How does an antibody grip a surface where greasy and charged side chains sit side by side? That is the problem at this site on NAD kinase from Syntrophomonas wolfei subsp. wolfei. Its strands offer leucines and backbone hydrogen-bonding groups, while an arginine, an aspartate and a pair of glutamates nearby need either water or a polar partner.

Here is the target: MKIILVNNRFKENTEKKAQEIAGQLSALNVEVIIDNGLDEPYAGTVDFIMVLGGDGTMLRAARRYGQRAIPVLGVNMGTVGFLSNIEINELAEYLPLILREEYSLEARMMLEVAVFQQQSLLTRVFCLNELLLRSNSPRMLSFALEISGQKLEPYRGDGLIVSTTTGSTAYSLSAGGPIADPQLDAFIVTPVASHIINKRPLVVSPEREISLHLLEEREAIIGIDGQIKMDFGAENRVLIKRAPHPLLMVNLKAKPFFTSIDRSLQRQ

And here is our starting antibody Fv: VH: QVQLVQSGAEVKKPGSSVKVSCKASGGTFSSYAIHWVRQAPGQGLEWMGVIIPILGTADYNQRFKGRVTITADESTSTAYMELSSLRSEDTAVYYCARGHTWKTSHGWFDYWGQGTLVTVSS VL: DIVMTQTPLSLSVTPGQPASISCRSSQSLLHSIGFNYLHWYLQKPGQSPQLLIYLGSNRASGVPDRFSGSGSGTDFTLKISRVEAEDVGVYYCMQALQTPLTFGQGTKLEIK

The predicted pose of the binder on its target:
Amino acid sequence: MKIILVNNRFKENTEKKAQEIAGQLSALNVEVIIDNGLDEPYAGTVDFIMVLGGDGTMLRAARRYGQRAIPVLGVNMGTVGFLSNIEINELAEYLPLILREEYSLEARMMLEVAVFQQQSLLTRVFCLNELLLRSNSPRMLSFALEISGQKLEPYRGDGLIVSTTTGSTAYSLSAGGPIADPQLDAFIVTPVASHIINKRPLVVSPEREISLHLLEEREAIIGIDGQIKMDFGAENRVLIKRAPHPLLMVNLKAKPFFTSIDRSLQRQ
Amino acid sequence: QVQLVQSGAEVKKPGSSVKVSCKASGGTFSSYAIHWVRQAPGQGLEWMGVIIPILGTADYNQRFKGRVTITADESTSTAYMELSSLRSEDTAVYYCARGHTWKTSHGWFDYWGQGTLVTVSS
Amino acid sequence: DIVMTQTPLSLSVTPGQPASISCRSSQSLLHSIGFNYLHWYLQKPGQSPQLLIYLGSNRASGVPDRFSGSGSGTDFTLKISRVEAEDVGVYYCMQALQTPLTFGQGTKLEIK
């Protein structure tokens, strides 16, 4: 059995804990790969991914491994979030169930984001929460949104968020989008500081393709899960689809989404 | 409580096909492997194949090479087994069973359907 | 394919007496992490199979403690410490180390 431990290289406490857990697993004949973000993602076959940290560490694991159909367990190391399943002090209790593969999986939709310069593909990335298009200057953007070839009236404002249902509690929520049940597959399209009064958030079928491009020359940024930034200009276009594979989140401990919403949001 | 409910008995002619359904209730469907096992009259158990609904992947016993197709519909929590080119020796009770895991192997079958009798007669 | 061989194929037991069923695999079922991927089922007359023992020795939920599994690698045993009338049926071992999953031939248990 081979397991990846994902931690945050900028937090010393997670590094020490990752080594302790790796030692415990190795004593049980489990091969352990530590991913602290410094090296390329591990490319070999693995059975399980354990994320030691908060939602940000889970987002990085999802981008690195989410398309590989590997179970991913979120282990909370302090701050309550939306993407952890168990607490670090509970790991020893649940470890026998992990090793026996006695857990359920929950599928979480991911986005596939393709950025083009004219007709040439520049990059393709996957994300769990959202794509953000925003201005990189004090000036507002003018941009086009197309949904499966249907061109909407132009947008004007600071930008736009295209999120998953999992991302509905992240930046999309702060921009006025709805809270969505993460068991649903959908896009949530949320304007950021729109100057067009009739531009409301949209909930869109996951079968749709979403396209964005600027209507005038401006300096803009594409943000991915609040962690990756890319320059975006009038020569660029982005295409957003449902990713081929969902993130497979491990459920060891029941975590009722609706009864926990207020607690999880209070960390802001 | 997890339950697996299968479609009713069928009588088929040689050379035809049969499609047996297995509807899961009382639990998460997509994250558990669904196996198909058959039992000819007076005989033992024979594993036919498996589907993992959350992955959309299936694996088959090569003994049935090309005759068996296993599918799942997540929206209805239903797995299907289709056996084509039926022969008289395909007369058996066909069971669906839920593995404890999402993998094609390692699983023990903690829940079984009631079985579906398929009779192939000329 | 992994071949599973059960002995005996038939067993007649006086109520209250012990019973023992052997299962042998053509290759080791022991995984490097220490688990044996060998499971036991009982099929009572006219019923679907039901799980008795998983991973060689763990009793499934609701299974009486008179049932026990033991063994490792290639040789496994199911024991019933005191046979009761409700234990009548056919017992199967199954390997789950690799596909295709394979069963033993079955052992029919009858009351004398």

Every structure and every effect on binding you will hear about is computed, not measured. Antibody residues carry VH or VL, and residues without a prefix are the target's. Numbering runs sequentially along each chain. Each mutant is built on the best design so far, which we call the working design.

We begin with VH S31N + VH W108Y. VH S31, in CDR-H1, rests against L105 and hydrogen-bonds to its backbone, and VH W108, in CDR-H3, lies against E102. Mutant versus working design: the predicted advantage goes to the working design. The asparagine keeps the serine's contacts and adds S104, while the tyrosine trades packing for a hydrogen bond to E102. That bond may not repay the loss of the broad indole, but either mutation could be responsible.

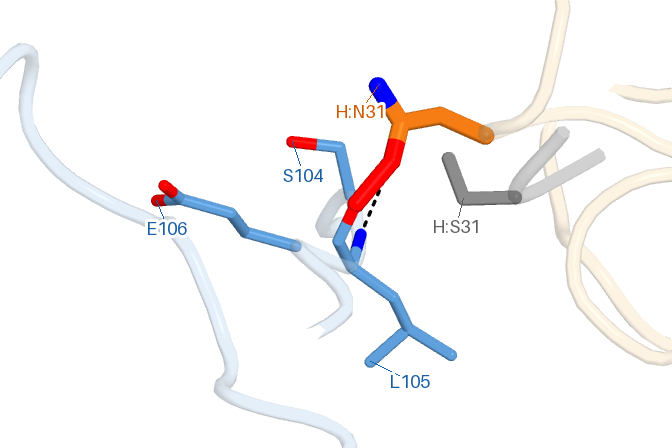
VH S31N beside target S104, L105 and E106, with the old side chain gray, the new one orange and the target's residues blue. Here and below, any dashes link polar atoms that lie close in one sampled model; some don't hold up in repeat predictions, and the text doesn't count them.

Now take VH S30R + VL N58D, in CDR-H1 and CDR-L2. Neither original residue has a steady contact with the target. This mutant is predicted to bind more strongly, and it becomes the working design. The arginine only grazes A107 and the aspartate finds no lasting partner, so the contacts do not explain the gain. Longer-range electrostatics might contribute.

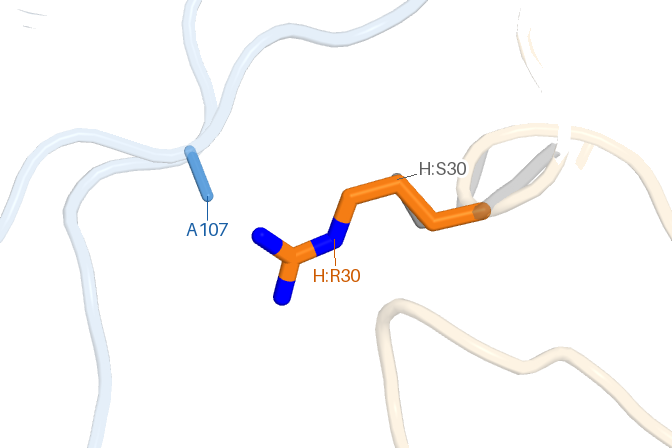
VH S30R with target A107.

Next is VH S31W + VH T101N. The serine now sits against S104 and L105, and the threonine, in CDR-H3, just brushes E101. The result is a far looser binder in the model. The tryptophan spreads over L105, E106 and A107 and bonds to the L105 backbone, and the asparagine bonds to E101. But VH Y32 loses S104, VH I54 loses L105, and VH H106 loses its hydrogen bond to E101. The new contacts seem to displace established ones.

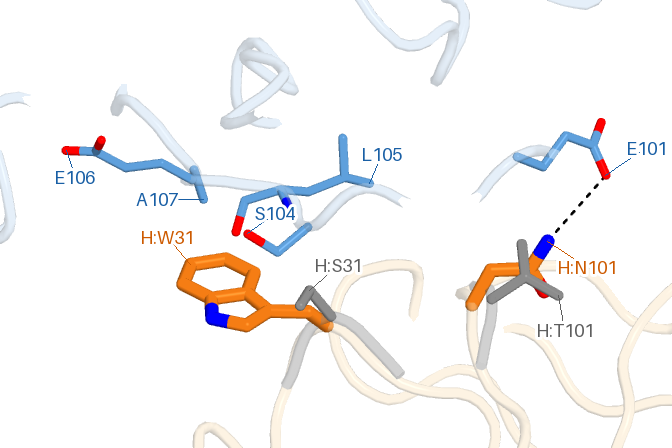
VH S31W + VH T101N with target E101 and S104 through A107.

In CDR-L1 we try VL H31R + VL F35L. The histidine hardly reaches M1, and the phenylalanine leans on L99 and R100. Predicted binding holds steady, so neither mutation is kept. The arginine packs against M1 and forms a salt bridge with D47, while the leucine retains only R100. Gains and losses may be cancelling.

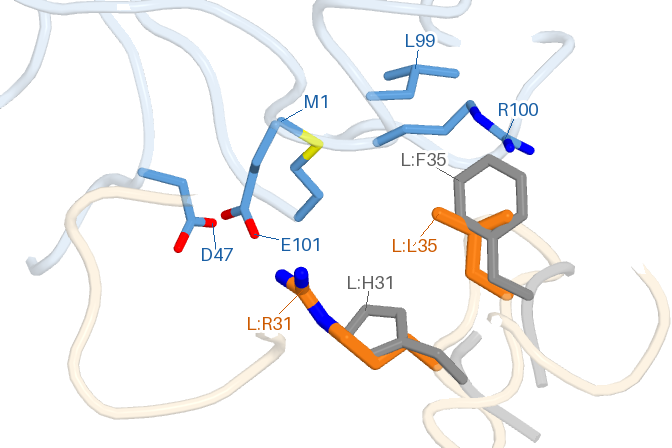
VL H31R + VL F35L with target M1, D47, L99, R100 and E101.

VL H31R + VL S32D replaces that same histidine along with its neighbour, a serine whose backbone hydrogen-bonds to N29. Compared with the working design, the pair produces equivalent computed binding. The arginine again pairs with D47, and the aspartate bonds to the backbone of M1 instead of to N29, apparently for no net profit.

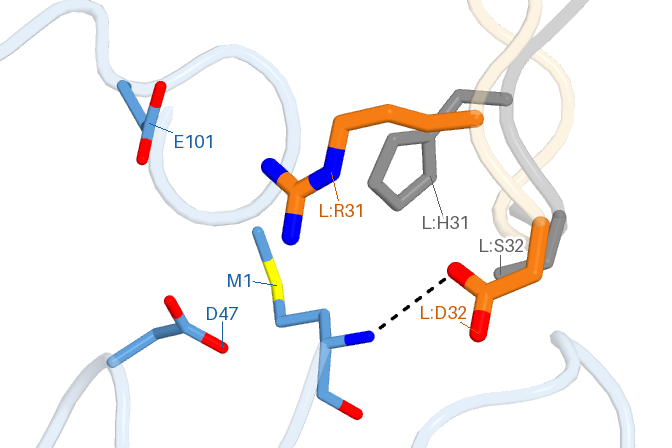
VL H31R + VL S32D with target M1, D47 and E101.

What about VL H31R alone, replacing only that faint touch on M1? Against the working design, the prediction is a tie. The arginine makes both the M1 contact and the D47 bridge, while VH Y32 slips off S104 and VL L55 off R100. Pairing charges means stripping water from them, which may use up what the bridge earns.

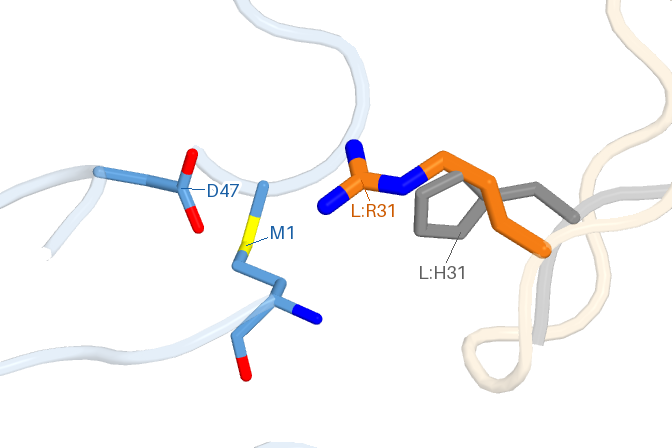
VL H31R with target M1 and D47.

And VL F35L alone, removing the ring that lies on L99 and R100? This mutant is expected to bind more strongly, and we carry it forward. The leucine touches only R100, so no added contact explains the gain. Perhaps a smaller side chain fits more easily against this helix. Notice that the benefit did not appear alongside VL H31R: effects need not add up.

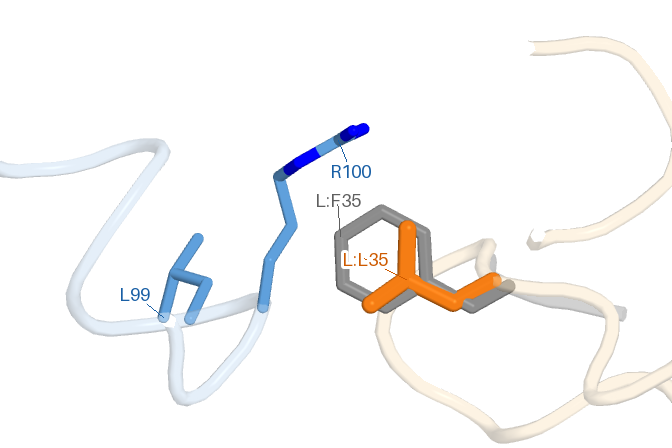
VL F35L with target L99 and R100.

We turn to VH S31M + VH W102L. The serine touches L105, and the CDR-H3 tryptophan covers P71, Y103 and L105, with a hydrogen bond to Y103. We get a slightly looser predicted binder. The leucine holds only L105, the methionine reaches E106, A107 and L248, and VH I54 shifts toward H245 and P246. The new packing may partly offset the missing indole, though we cannot separate the two mutations.

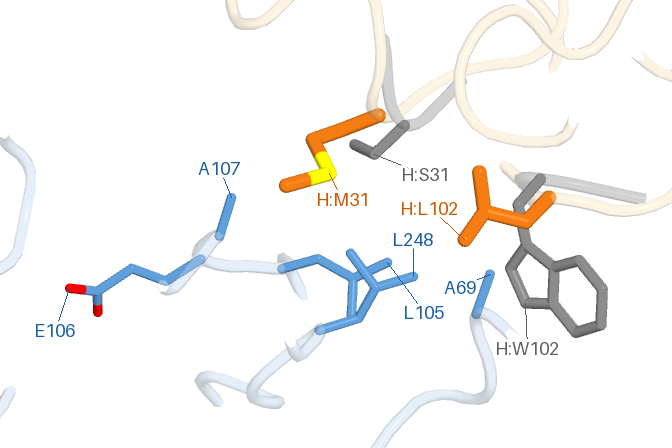
VH S31M + VH W102L with target A69, L105, E106, A107 and L248, the old binder laid onto the new pose.

Now we try VH R30K, where the arginine skims A107. Modelled binding stays level, and the working design stands. The lysine skims A107 too, which suggests that either long, positive side chain serves at this edge.

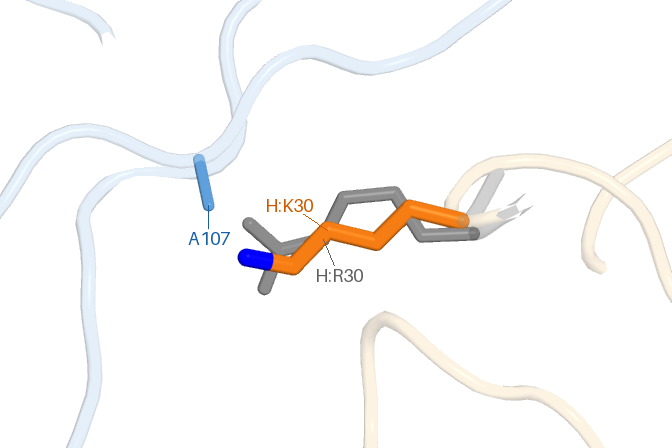
VH R30K with target A107.

Consider VL S32D + VL L55F. The serine has its backbone bond to N29, and the leucine, in CDR-L2, rests on R100. Together the mutations produce far looser predicted binding. Both local contacts survive, but VH H100 loses its hydrogen bonds to the backbone of R100 and E101. A plausible reading is that extra bulk beside R100 unseats CDR-H3.

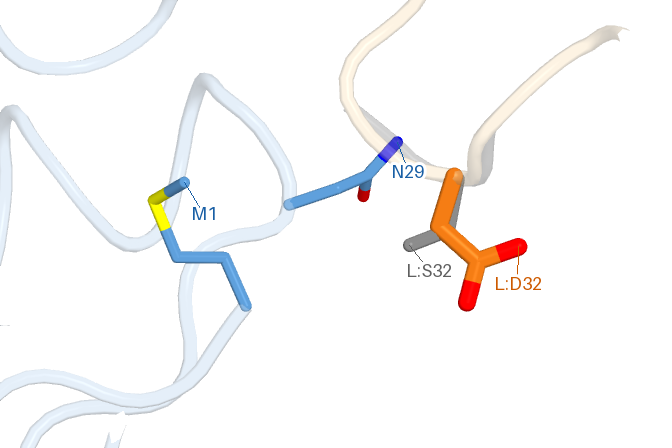
VL S32D with target M1 and N29.

Then comes VL S32D by itself, at the same serine bonded to N29. Set against the working design, it is a computed tie and is not kept. The aspartate makes only glancing contact with N29, so that bond looks dispensable. This also points to VL L55F, alone or in combination with the aspartate, as the source of the previous large loss.

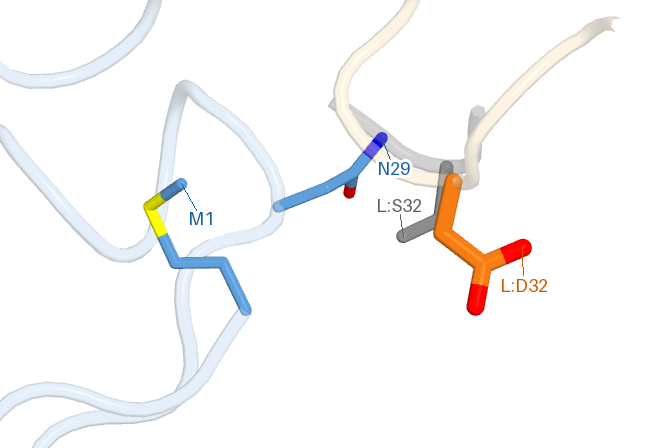
VL S32D with target M1 and N29.

Next we have VH R30K + VH V50G + VL H31R. The old arginine grazes A107, the CDR-H2 valine has no steady target contact, and the histidine grazes M1. The mutant is predicted to bind slightly more strongly, and all three mutations join the working design. The lysine still grazes A107, the glycine stays out of contact, and VL R31 engages M1 and D47. VH S31 also regains its bond to the L105 backbone. Since the other two mutations each tied alone, the glycine may help by letting nearby loops settle, but it may need their company.

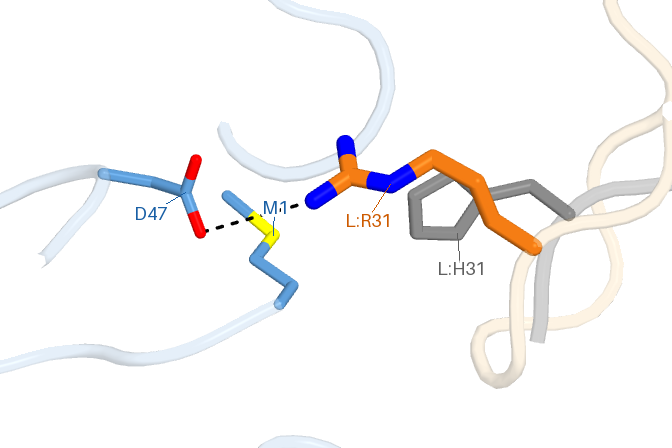
VL H31R with target M1 and D47.

Now VL D58W, at an aspartate that in the current working design forms a salt bridge with R100. The resulting binder is modelled as about equally tight, so the aspartate stays. The tryptophan lies against R100 instead. Arginine can partner either a carboxylate or an aromatic face, and here the two seem comparable.

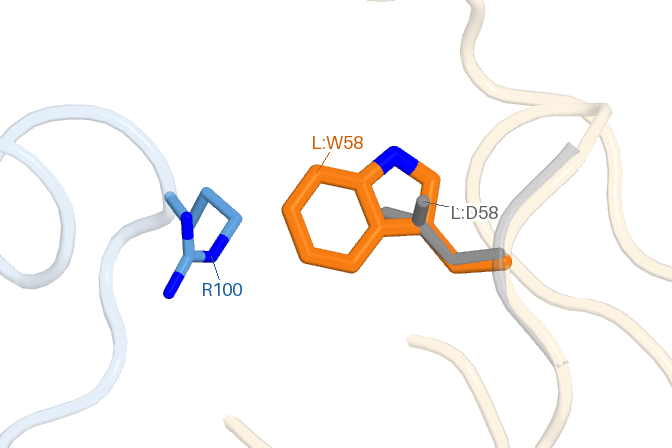
VL D58W with target R100.

We try VH S31I, where the serine touches S104 and hydrogen-bonds to the L105 backbone. Predicted binding drops sharply. The isoleucine contacts L105 and L248, but its side chain cannot hydrogen-bond, and VH I54 loses L105, A107 and L248. It probably intrudes on the patch that VH I54 was already covering, and new polar contacts elsewhere do not make up for that.

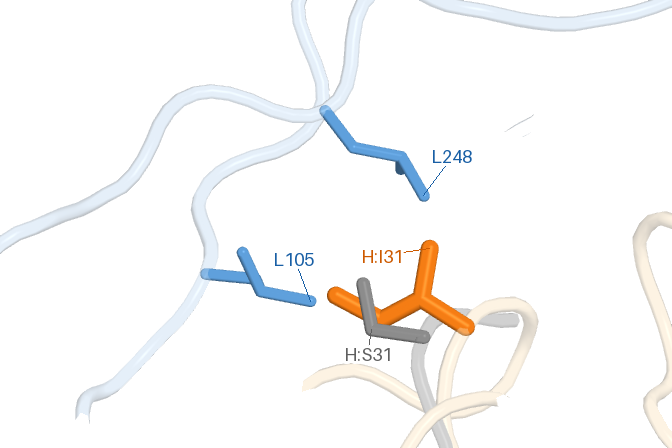
VH S31I with target L105 and L248, the old binder laid onto the new pose.

The best design overall therefore carries VH S30K + VH V50G + VL H31R + VL F35L + VL N58D. It is predicted to bind far better than the start, with a confidently modelled interface.

Here is its sequence: VH: QVQLVQSGAEVKKPGSSVKVSCKASGGTFKSYAIHWVRQAPGQGLEWMGGIIPILGTADYNQRFKGRVTITADESTSTAYMELSSLRSEDTAVYYCARGHTWKTSHGWFDYWGQGTLVTVSS VL: DIVMTQTPLSLSVTPGQPASISCRSSQSLLRSIGLNYLHWYLQKPGQSPQLLIYLGSDRASGVPDRFSGSGSGTDFTLKISRVEAEDVGVYYCMQALQTPLTFGQGTKLEIK

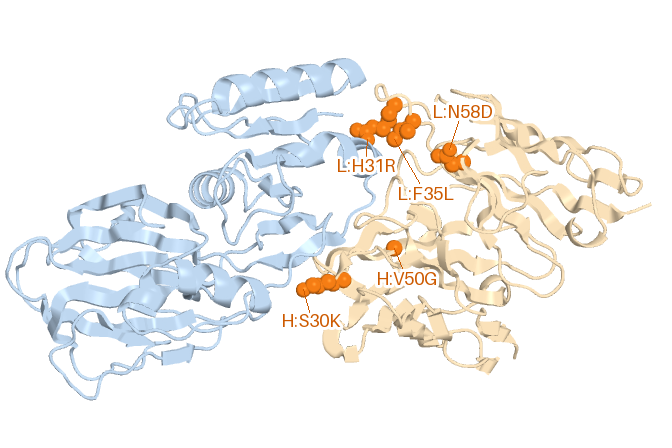
The whole final complex, with the target pale blue, the binder pale orange and the side chains that differ from the start as orange spheres.

So what does this target want? The predictions favor a design that covers the patch around L105 with the hydrophobic VH I54, VH L55 and VH W102, next to a small, hydrogen-bonding serine at VH 31. Along the charged stretch, VH H100 bonds to the R100 backbone, VH T101, VH K103 and VH H106 give E101 polar partners, and VH W108 lies against E102. Most of these were never varied alone, so their roles are inferred from the modelled structure.

Around R100, the predictions favor leucines at VL 35 and VL 55, with either aspartate or tryptophan at VL 58. An arginine at VL 31 can pair with D47, though alone it brings no predicted gain. They argue against enlarging VH 31 or placing phenylalanine at VL 55, and for checking what each new contact costs its neighbours.